Designing a small binder for the leucine-responsive regulatory protein

The binder covers an exposed strand edge of the leucine-responsive regulatory protein from Pseudomonadota, together with a neighboring helix and loop. All structures and binding outcomes here are predictions from modeled complexes, not measurements.

Target sequence: MDVFDRKILSALQHDGRLTNGELAERVGLSSSQCSRRRTQLELSGVIEGYVARVNPLKVGIALTSMISVTLNNHNESNAEDLRKLLKSNEKVLDAYALTGEMDYHIKVVSADLEDLSDFINKVLLSHDAVQNVRTSIALGTIKSSTVLPLDQA

Starting binder: GKSEYRINLNGKRADLYVKAEPGKILTIEQNKSISSELFLKIARALLENKGKDAEEIIEKVKKIIKEYYSQ

Folding the sequences together gives this model.
């Protein structure tokens, strides 16, 4: 991936609606060169897709929580089942398997405390694999970004 | 002052842990034995008192827990 590909990616990360002509102006290539490079970045999977970013408060999503989960016995079948539930549940925005004291760390959104409590009890604590849940409710958002640093730092 | 509180119900049934950092971090750790009603009471108290002194928040949480189990 060369410097021009990085410039195209950087521009698109800030505005996915840029046309090939607009990209050409920003990166110093022809429109046809941008078209070919953009298409190759898409086909190779470097560009995974394009999405709108939605303001959570304006759509009734008032809480963001970081939840850490411990598993009862680390049974692979139970752990796989829980991972499938976390992957499919729309309230789970991020889920990570961790090393250390807690087994999973997830980012969960909810409309309010009752919605959060329902998720904790009906999705997590009701699951046979789950032993403990540690919930930290975000008091505010300092930064939320999907933009990757593409410089060679 | 203390910024955290922990309770074991019947010694072996429940492990409830609440942490309130001064004006910043509000954490509730629980196992399956802690009811959703108790979680909601604690979480509401933590959020309603954000920004207050941690000791004050924890004393309010202690009162909530004691009243809940005295019913």
């Amino acid at each position: 991936m060369d410097v021009f590909d990085r410039k195209i990616l950087s521009a698109l990360q800030h505005d996915g609606r840029l046309t090939n002509g607009e990209l050409a102006e920003r990166v110093g290539l022809s429109s046809s060169q941008c078209s070919r490079r953009r298409t190759q970045l898409e086909l190779s999977g470097v560009i995974e897709g394009y999405v709108a970013r939605v303001n959570p408060l304006k759509v009734g999503i008032a809480l963001t929580s970081m939840i850490s989960v411990t598993l009862n016995n680390h049974n692979e079948s139970n752990a796989e089942d829980l991972r499938k539930l976390l992957k499919s549940n729309e309230k789970v925005l991020d889920a990570y398997a961790l090393t250390g004291e807690m087994d999973y760390h997830i980012k969960v959104v909810s409309a309010d405390l009752e919605d959060l409590s329902d998720f904790i009890n009906k999705v997590l604590l009701s699951h046979d694999a789950v032993q403990n849940v540690r919930t930290s409710i975000a008091l505010g958002t300092i930064k939320s970004s999907t933009v990757l640093p593409l410089d060679q730092a | 002052g203390k910024s955290e509180y922990r309770i074991n119900l019947n010694g072996k049934r429940a492990d409830l842990y609440v942490k309130a950092e001064p004006g910043k971090i509000l954490t509730i750790e629980q196992n399956k034995s802690i009811s959703s009603e108790l979680f909601l009471k604690i979480a509401r108290a933590l959020l309603e008192n954000k920004g207050k002194d941690a000791e004050e928040i924890i004393e309010k949480v202690k009162k909530i827990i004691k009243e809940y189990y005295s019913q």

The binder's third strand pairs with the target strand around Val133 and Thr135, while its helix lies against Leu113, Ser117 and Ile120. Below, residues numbered up to 50 are the binder's, and higher numbers are the target's. Each mutant is built from, and compared with, the best design so far.

Problem. Swap leucine 26 to alanine, glutamine 30 to serine, leucine 40 to valine and leucine 47 to phenylalanine. Is the predicted effect enhancing, neutral or detrimental?

Solution. Strongly detrimental, and no reliable complex emerges. The original side chains rest against target Leu139, Leu125 and Leu113. Shortening three may strip away too much packing, but no single swap can be blamed.

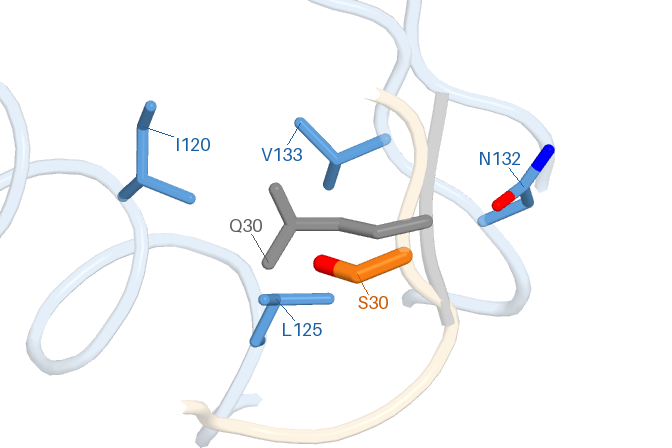
Glutamine 30 to serine near target Leu125 and Val133, with the old side chain gray, the new one orange and target residues blue. Only one of the repeated predictions is pictured each time, with dashes for its possible hydrogen bonds; the discussion ignores those that don't recur across predictions.

Problem. Do lysine 32 to tyrosine, phenylalanine 39 to methionine, leucine 40 to aspartate and leucine 47 to tyrosine together affect binding?

Solution. They seem to: predicted binding weakens greatly, with no trustworthy placement. Tyrosine cannot readily copy Lys32's hydrogen bonds to the target backbone at Leu125, His127 and Val130, and Asp40 would bring negative charge near Glu114. Either could contribute.

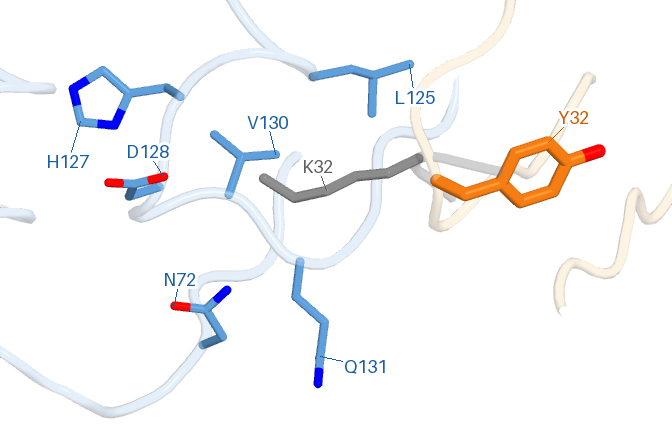
Lysine 32 to tyrosine near target Leu125, His127 and Val130.

Problem. Do serine 36 to glutamine and phenylalanine 39 to tryptophan compromise binding?

Solution. No, they are a predicted improvement, and both are kept. Ser36 only grazes the target helix, whereas Gln36 hydrogen-bonds to Ser117 and Asp118 and lies against Asn121. Trp39 retains phenylalanine's contacts with Ser117 and Ile120 and adds Leu113, Leu116 and Thr135. The larger side chains probably fill spare room.

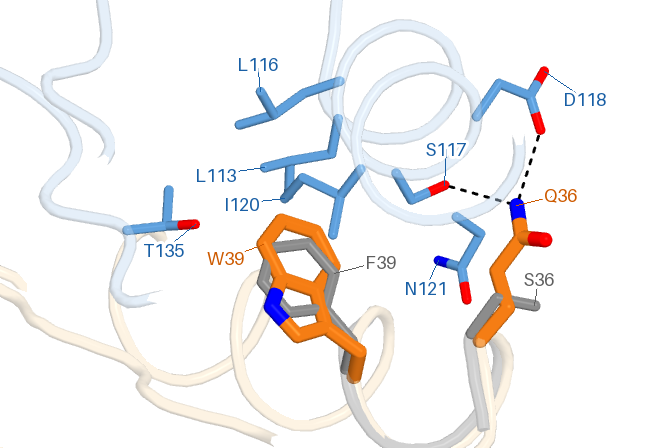
Serine 36 to glutamine and phenylalanine 39 to tryptophan beside target Leu116, Ser117, Asp118 and Ile120.

Problem. Assume lysine 24 to methionine, leucine 26 to tryptophan, glutamine 30 to threonine and glutamine 36 to histidine are introduced. Is binding predicted to drop?

Solution. Yes, it is predicted to drop. Met24, like lysine, just brushes the target. Trp26 trades Leu139 for side-chain contact with Ile137 and loses the backbone bond there, Thr30 gives up Leu125, and His36 forfeits the hydrogen bond to Asp118. Any of these losses might matter.

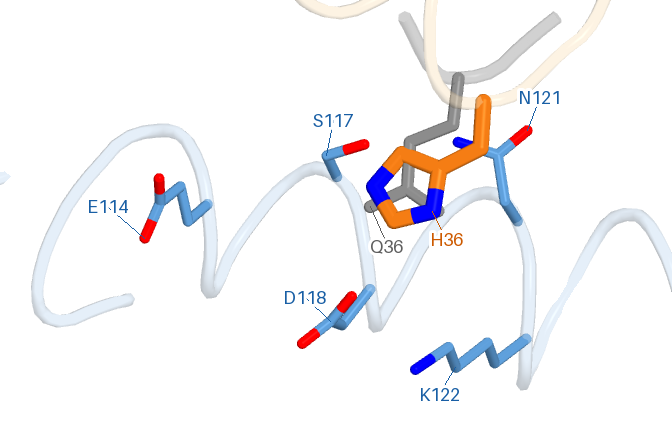
Glutamine 36 to histidine near target Ser117, Asp118 and Asn121.

Problem. What is the predicted binding consequence of glycine 23 to phenylalanine?

Solution. Decline. Gly23, in a loop, skims target Leu139, while Phe23 finds no lasting partner. Farther away, Lys32 loses its hold on Leu125, His127 and Val130. Perhaps the loop needs glycine's flexibility and the binder shifts without it.

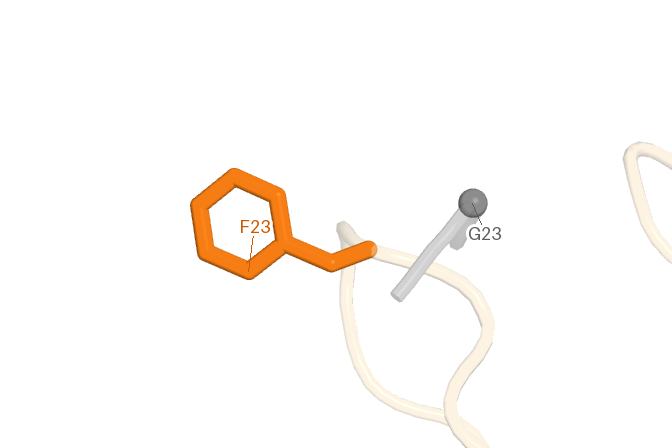
Glycine 23 to phenylalanine, with the old binder overlaid on the new pose.

Problem. Is isoleucine 25 to serine predicted to be enhancing, neutral or detrimental?

Solution. Enhancing, so it is carried forward. Isoleucine lightly touches target Ser136, and serine is similarly loose against Ser136, Ile137 and Leu139. These faint contacts do not explain the gain.

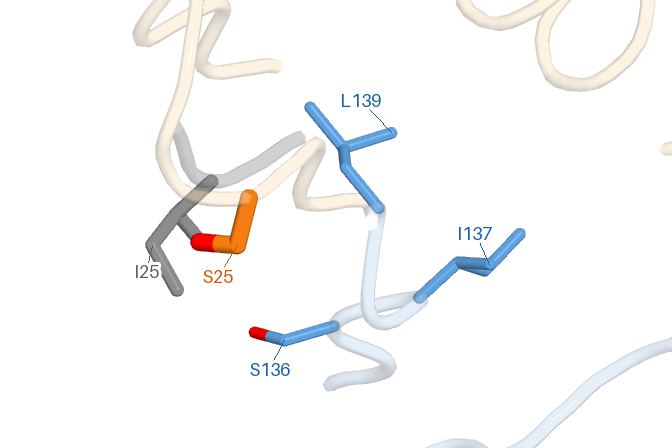
Isoleucine 25 to serine near target Ser136, Ile137 and Leu139.

Problem. Does glutamate 29 to valine affect how the binder binds?

Solution. It seems to: predicted binding weakens. Valine still leans on target Arg134 but cannot form glutamate's salt bridge, a likely cost. Leu26 also slips off Leu139, and Lys32 off Leu125 and His127.

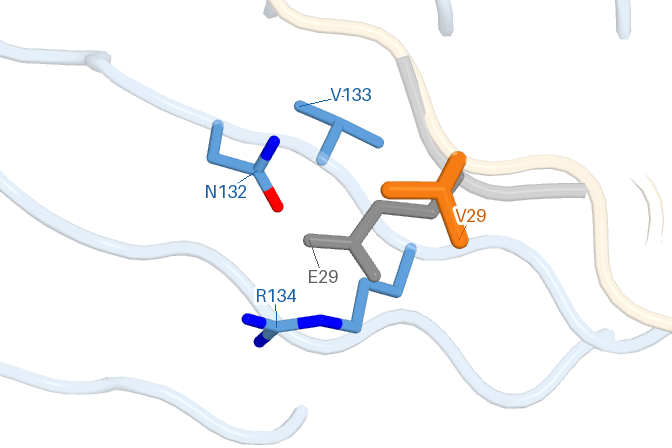
Glutamate 29 to valine near target Asn132 and Arg134.

Problem. Do leucine 26 to lysine and arginine 44 to asparagine compromise binding?

Solution. Yes, severely in the prediction, which yields no dependable complex. Lysine puts a charge where leucine meets the nonpolar target Leu139, and asparagine cannot replace Arg44's salt bridge with Glu114. Their separate effects are unknown.

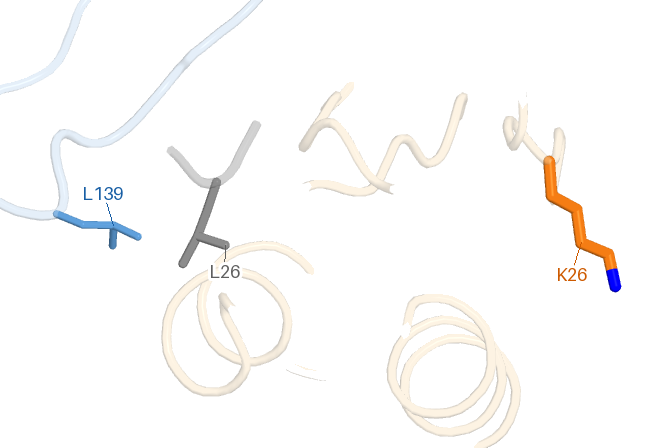
Leucine 26 to lysine near target Leu139, with the mutant overlaid on the earlier pose.

Problem. Assume lysine 32 to arginine is introduced. Is binding predicted to drop?

Solution. Yes, a drop is predicted. Lysine hydrogen-bonds to the target backbone at His127 and Val130, but arginine merely grazes Asn121 and Leu125. Gln36 also loses contact with Ser117. The charge is unchanged, so the loop probably suits lysine's compact tip better than arginine's broad, flat one.

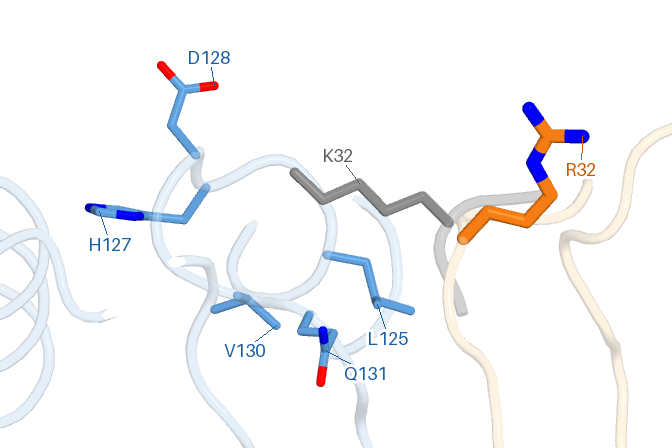
Lysine 32 to arginine near target Leu125, His127 and Val130.

Problem. What is the predicted consequence of lysine 24 to tyrosine, leucine 26 to phenylalanine, isoleucine 28 to tyrosine and glutamine 36 to serine?

Solution. A steep decline, with no convincing binding position. Three aromatic rings may crowd the strand whose Leu26 and Ile28 pair with target Ile137 and Thr135, while Ser36 shortens the reach toward the target helix.

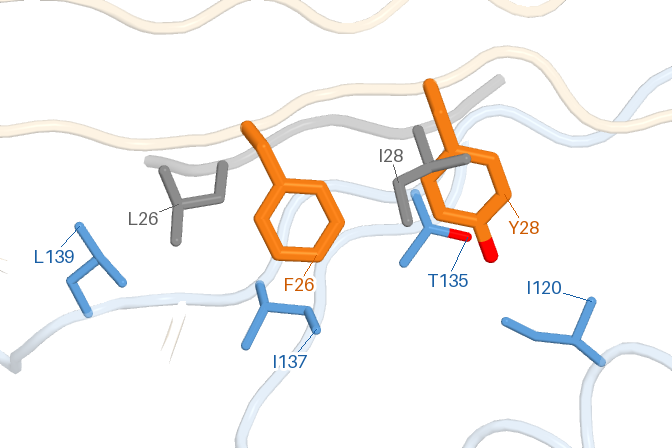
Leucine 26 to phenylalanine and isoleucine 28 to tyrosine near target Thr135, Ile137 and Leu139.

Problem. Is glutamate 29 to aspartate predicted to be enhancing, neutral or detrimental?

Solution. Strongly detrimental. Aspartate keeps the salt bridge with target Arg134 and adds a hydrogen bond to Asn132, although Gln30 leaves Leu125. The contacts hardly account for so large a loss, but charge alone appears insufficient here.

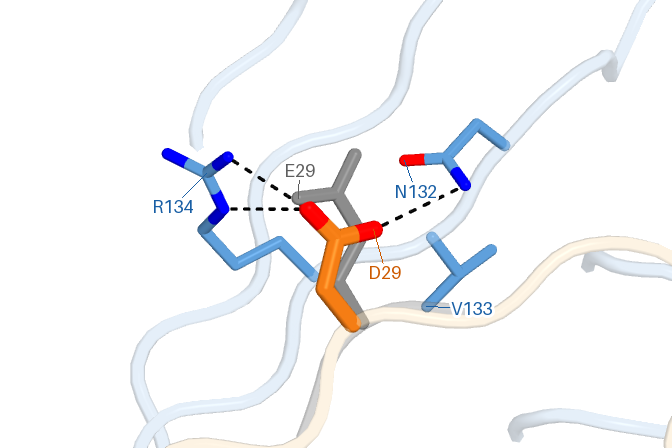
Glutamate 29 to aspartate near target Asn132 and Arg134.

Problem. Do lysine 24 to histidine and leucine 26 to alanine affect binding?

Solution. They seem to: predicted binding weakens sharply. Position 24 remains marginal, while Ala26 loses both leucine's packing against target Leu139 and the backbone bond to Ile137. Lys32 also lets go of the target loop. The leucine probably helps seat the strand, though it is not changed alone.

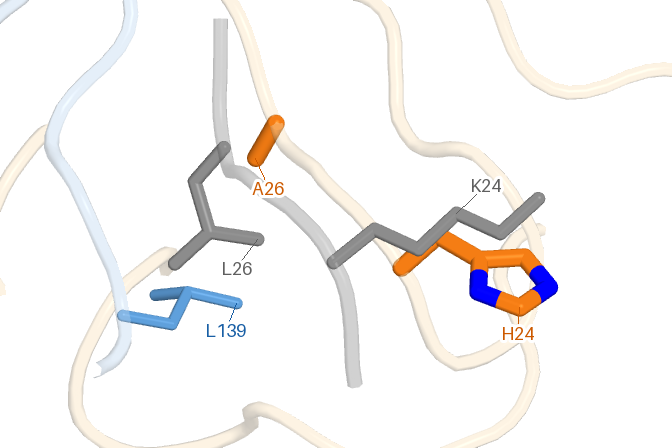
Lysine 24 to histidine and leucine 26 to alanine near target Leu139.

Problem. Do serine 25 to isoleucine and glutamine 36 to serine compromise binding?

Solution. Yes, the predicted loss is large. Both restore starting residues. Ile25 presses on target Ser136, and Ser36 still hydrogen-bonds to Ser117 and Asp118 but lacks glutamine's packing against Ser117 and Asn121. Lys32 again disengages. The earlier single swap suggests that position 25 bears some of the cost.

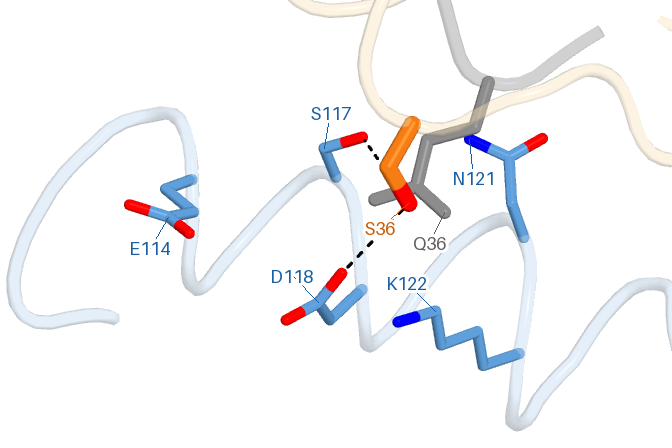
Glutamine 36 to serine near target Ser117, Asp118 and Asn121.

Problem. Assume arginine 6 to histidine and glutamate 29 to lysine are introduced. Is binding predicted to drop?

Solution. Yes, it is predicted to fall a long way. Neither residue at position 6 steadily touches the target. Lys29 replaces the salt bridge with a positive charge beside Arg134, making repulsion the likelier cause. Leu26's backbone bond to Ile137 also disappears.

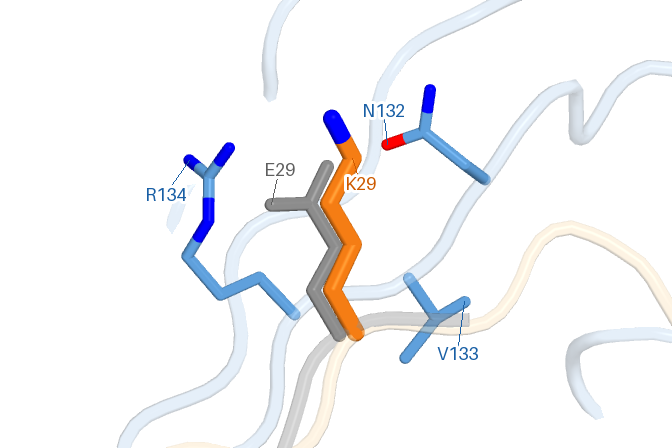
Glutamate 29 to lysine near target Asn132 and Arg134.

Problem. What is the predicted consequence of tyrosine 17 to tryptophan, lysine 24 to valine, leucine 46 to methionine and leucine 47 to tyrosine?

Solution. A large improvement, and all four are kept. Trp17, on the second strand, newly rests on target Arg134, and Val24 extends the backbone pairing to Leu139. Tyr47 holds on to Leu113 and exchanges Ile137 for Leu63 and Leu139, while position 46 still makes no stable contact. Lys50 also reaches Leu139. Broader coverage plausibly outweighs losing Arg44's salt bridge with Glu114, but no swap earns sole credit. Tyr47's earlier appearance in a poor mutant shows how grouped swaps can mislead.

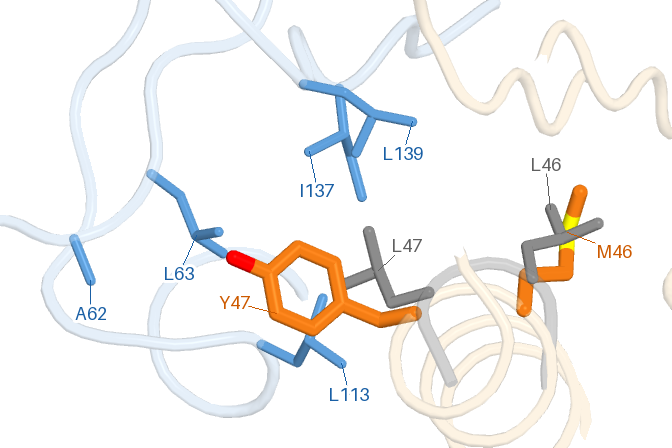
Leucine 46 to methionine and leucine 47 to tyrosine near target Leu63, Leu113 and Leu139.

Problem. Swap arginine 13 to methionine, glutamate 29 to methionine, leucine 40 to arginine and tyrosine 47 to aspartate. Is the predicted effect enhancing, neutral or detrimental?

Solution. Detrimental. Arg40 leaves target Leu113 and forms salt bridges with Glu114 and Asp118. Meanwhile Met13 loses Asn132, Met29 loses the bridge to Arg134, and Asp47 gives up Leu63 and Leu139. The new charge pairs apparently cannot compensate.

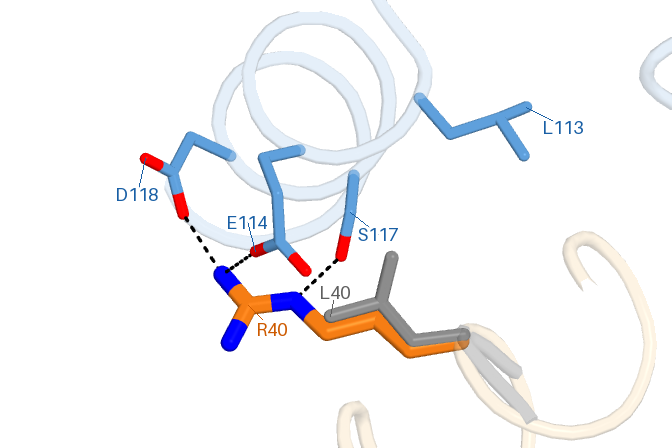
Leucine 40 to arginine near target Leu113, Glu114 and Asp118.

Problem. Does arginine 13 to glycine affect binding?

Solution. It doesn't appear to: predicted binding stays about level, and the swap is not kept. This loop position loses its contact with target Asn132, while Arg44 regains its bridge to Glu114. The Arg13 contact may be dispensable, or its loss offset.

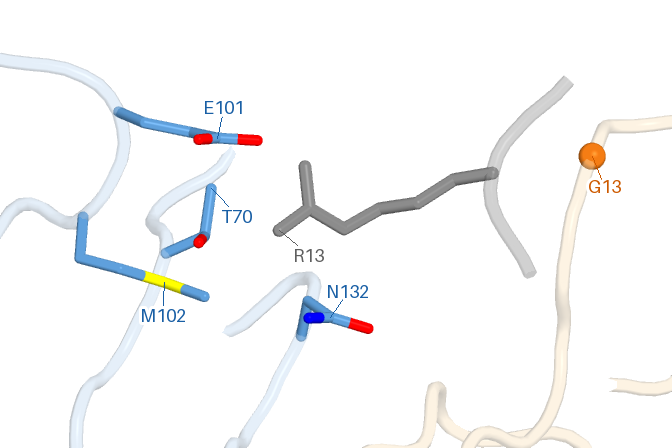
Arginine 13 to glycine near target Glu101 and Asn132.

The best design overall carries Trp17, Val24, Ser25, Gln36, Trp39, Met46 and Tyr47. Its interface is modeled with confidence, and it is predicted to bind far better than the starting binder.

Final sequence: GKSEYRINLNGKRADLWVKAEPGVSLTIEQNKSISQELWLKIARAMYENKGKDAEEIIEKVKKIIKEYYSQ

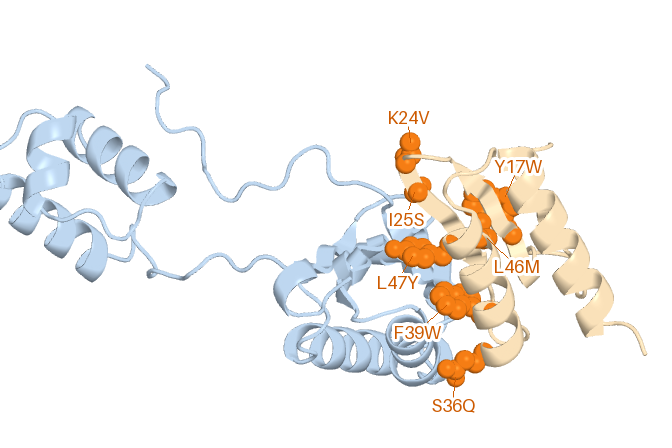
The final complex, with the target pale blue, the binder pale orange and side chains that differ from the start as orange spheres.

The predictions favor a binder strand that pairs through positions 24, 26, 28 and 30 with target Leu139, Ile137, Thr135 and Val133. Its side chains do best as leucine at 26 against Leu139, glutamine at 30 against Leu125, and glutamate at 29 against Arg134, with Trp17 alongside. Lysine at 32 suits the target loop's backbone, and serine at 25 beats isoleucine for unclear reasons.

On the binder helix, they favor a long polar side chain at 36 for Ser117 and Asp118, leucine at 40 for Leu113, and large aromatics at 39 and 47 to cover Leu116, Ile120, Leu63 and Leu139, although these preferences come from grouped swaps. They disfavor bulk at 23, arginine at 32, a shorter, neutral or positive residue at 29, and mutants that put charge into the nonpolar contacts at 26, 40 or 47.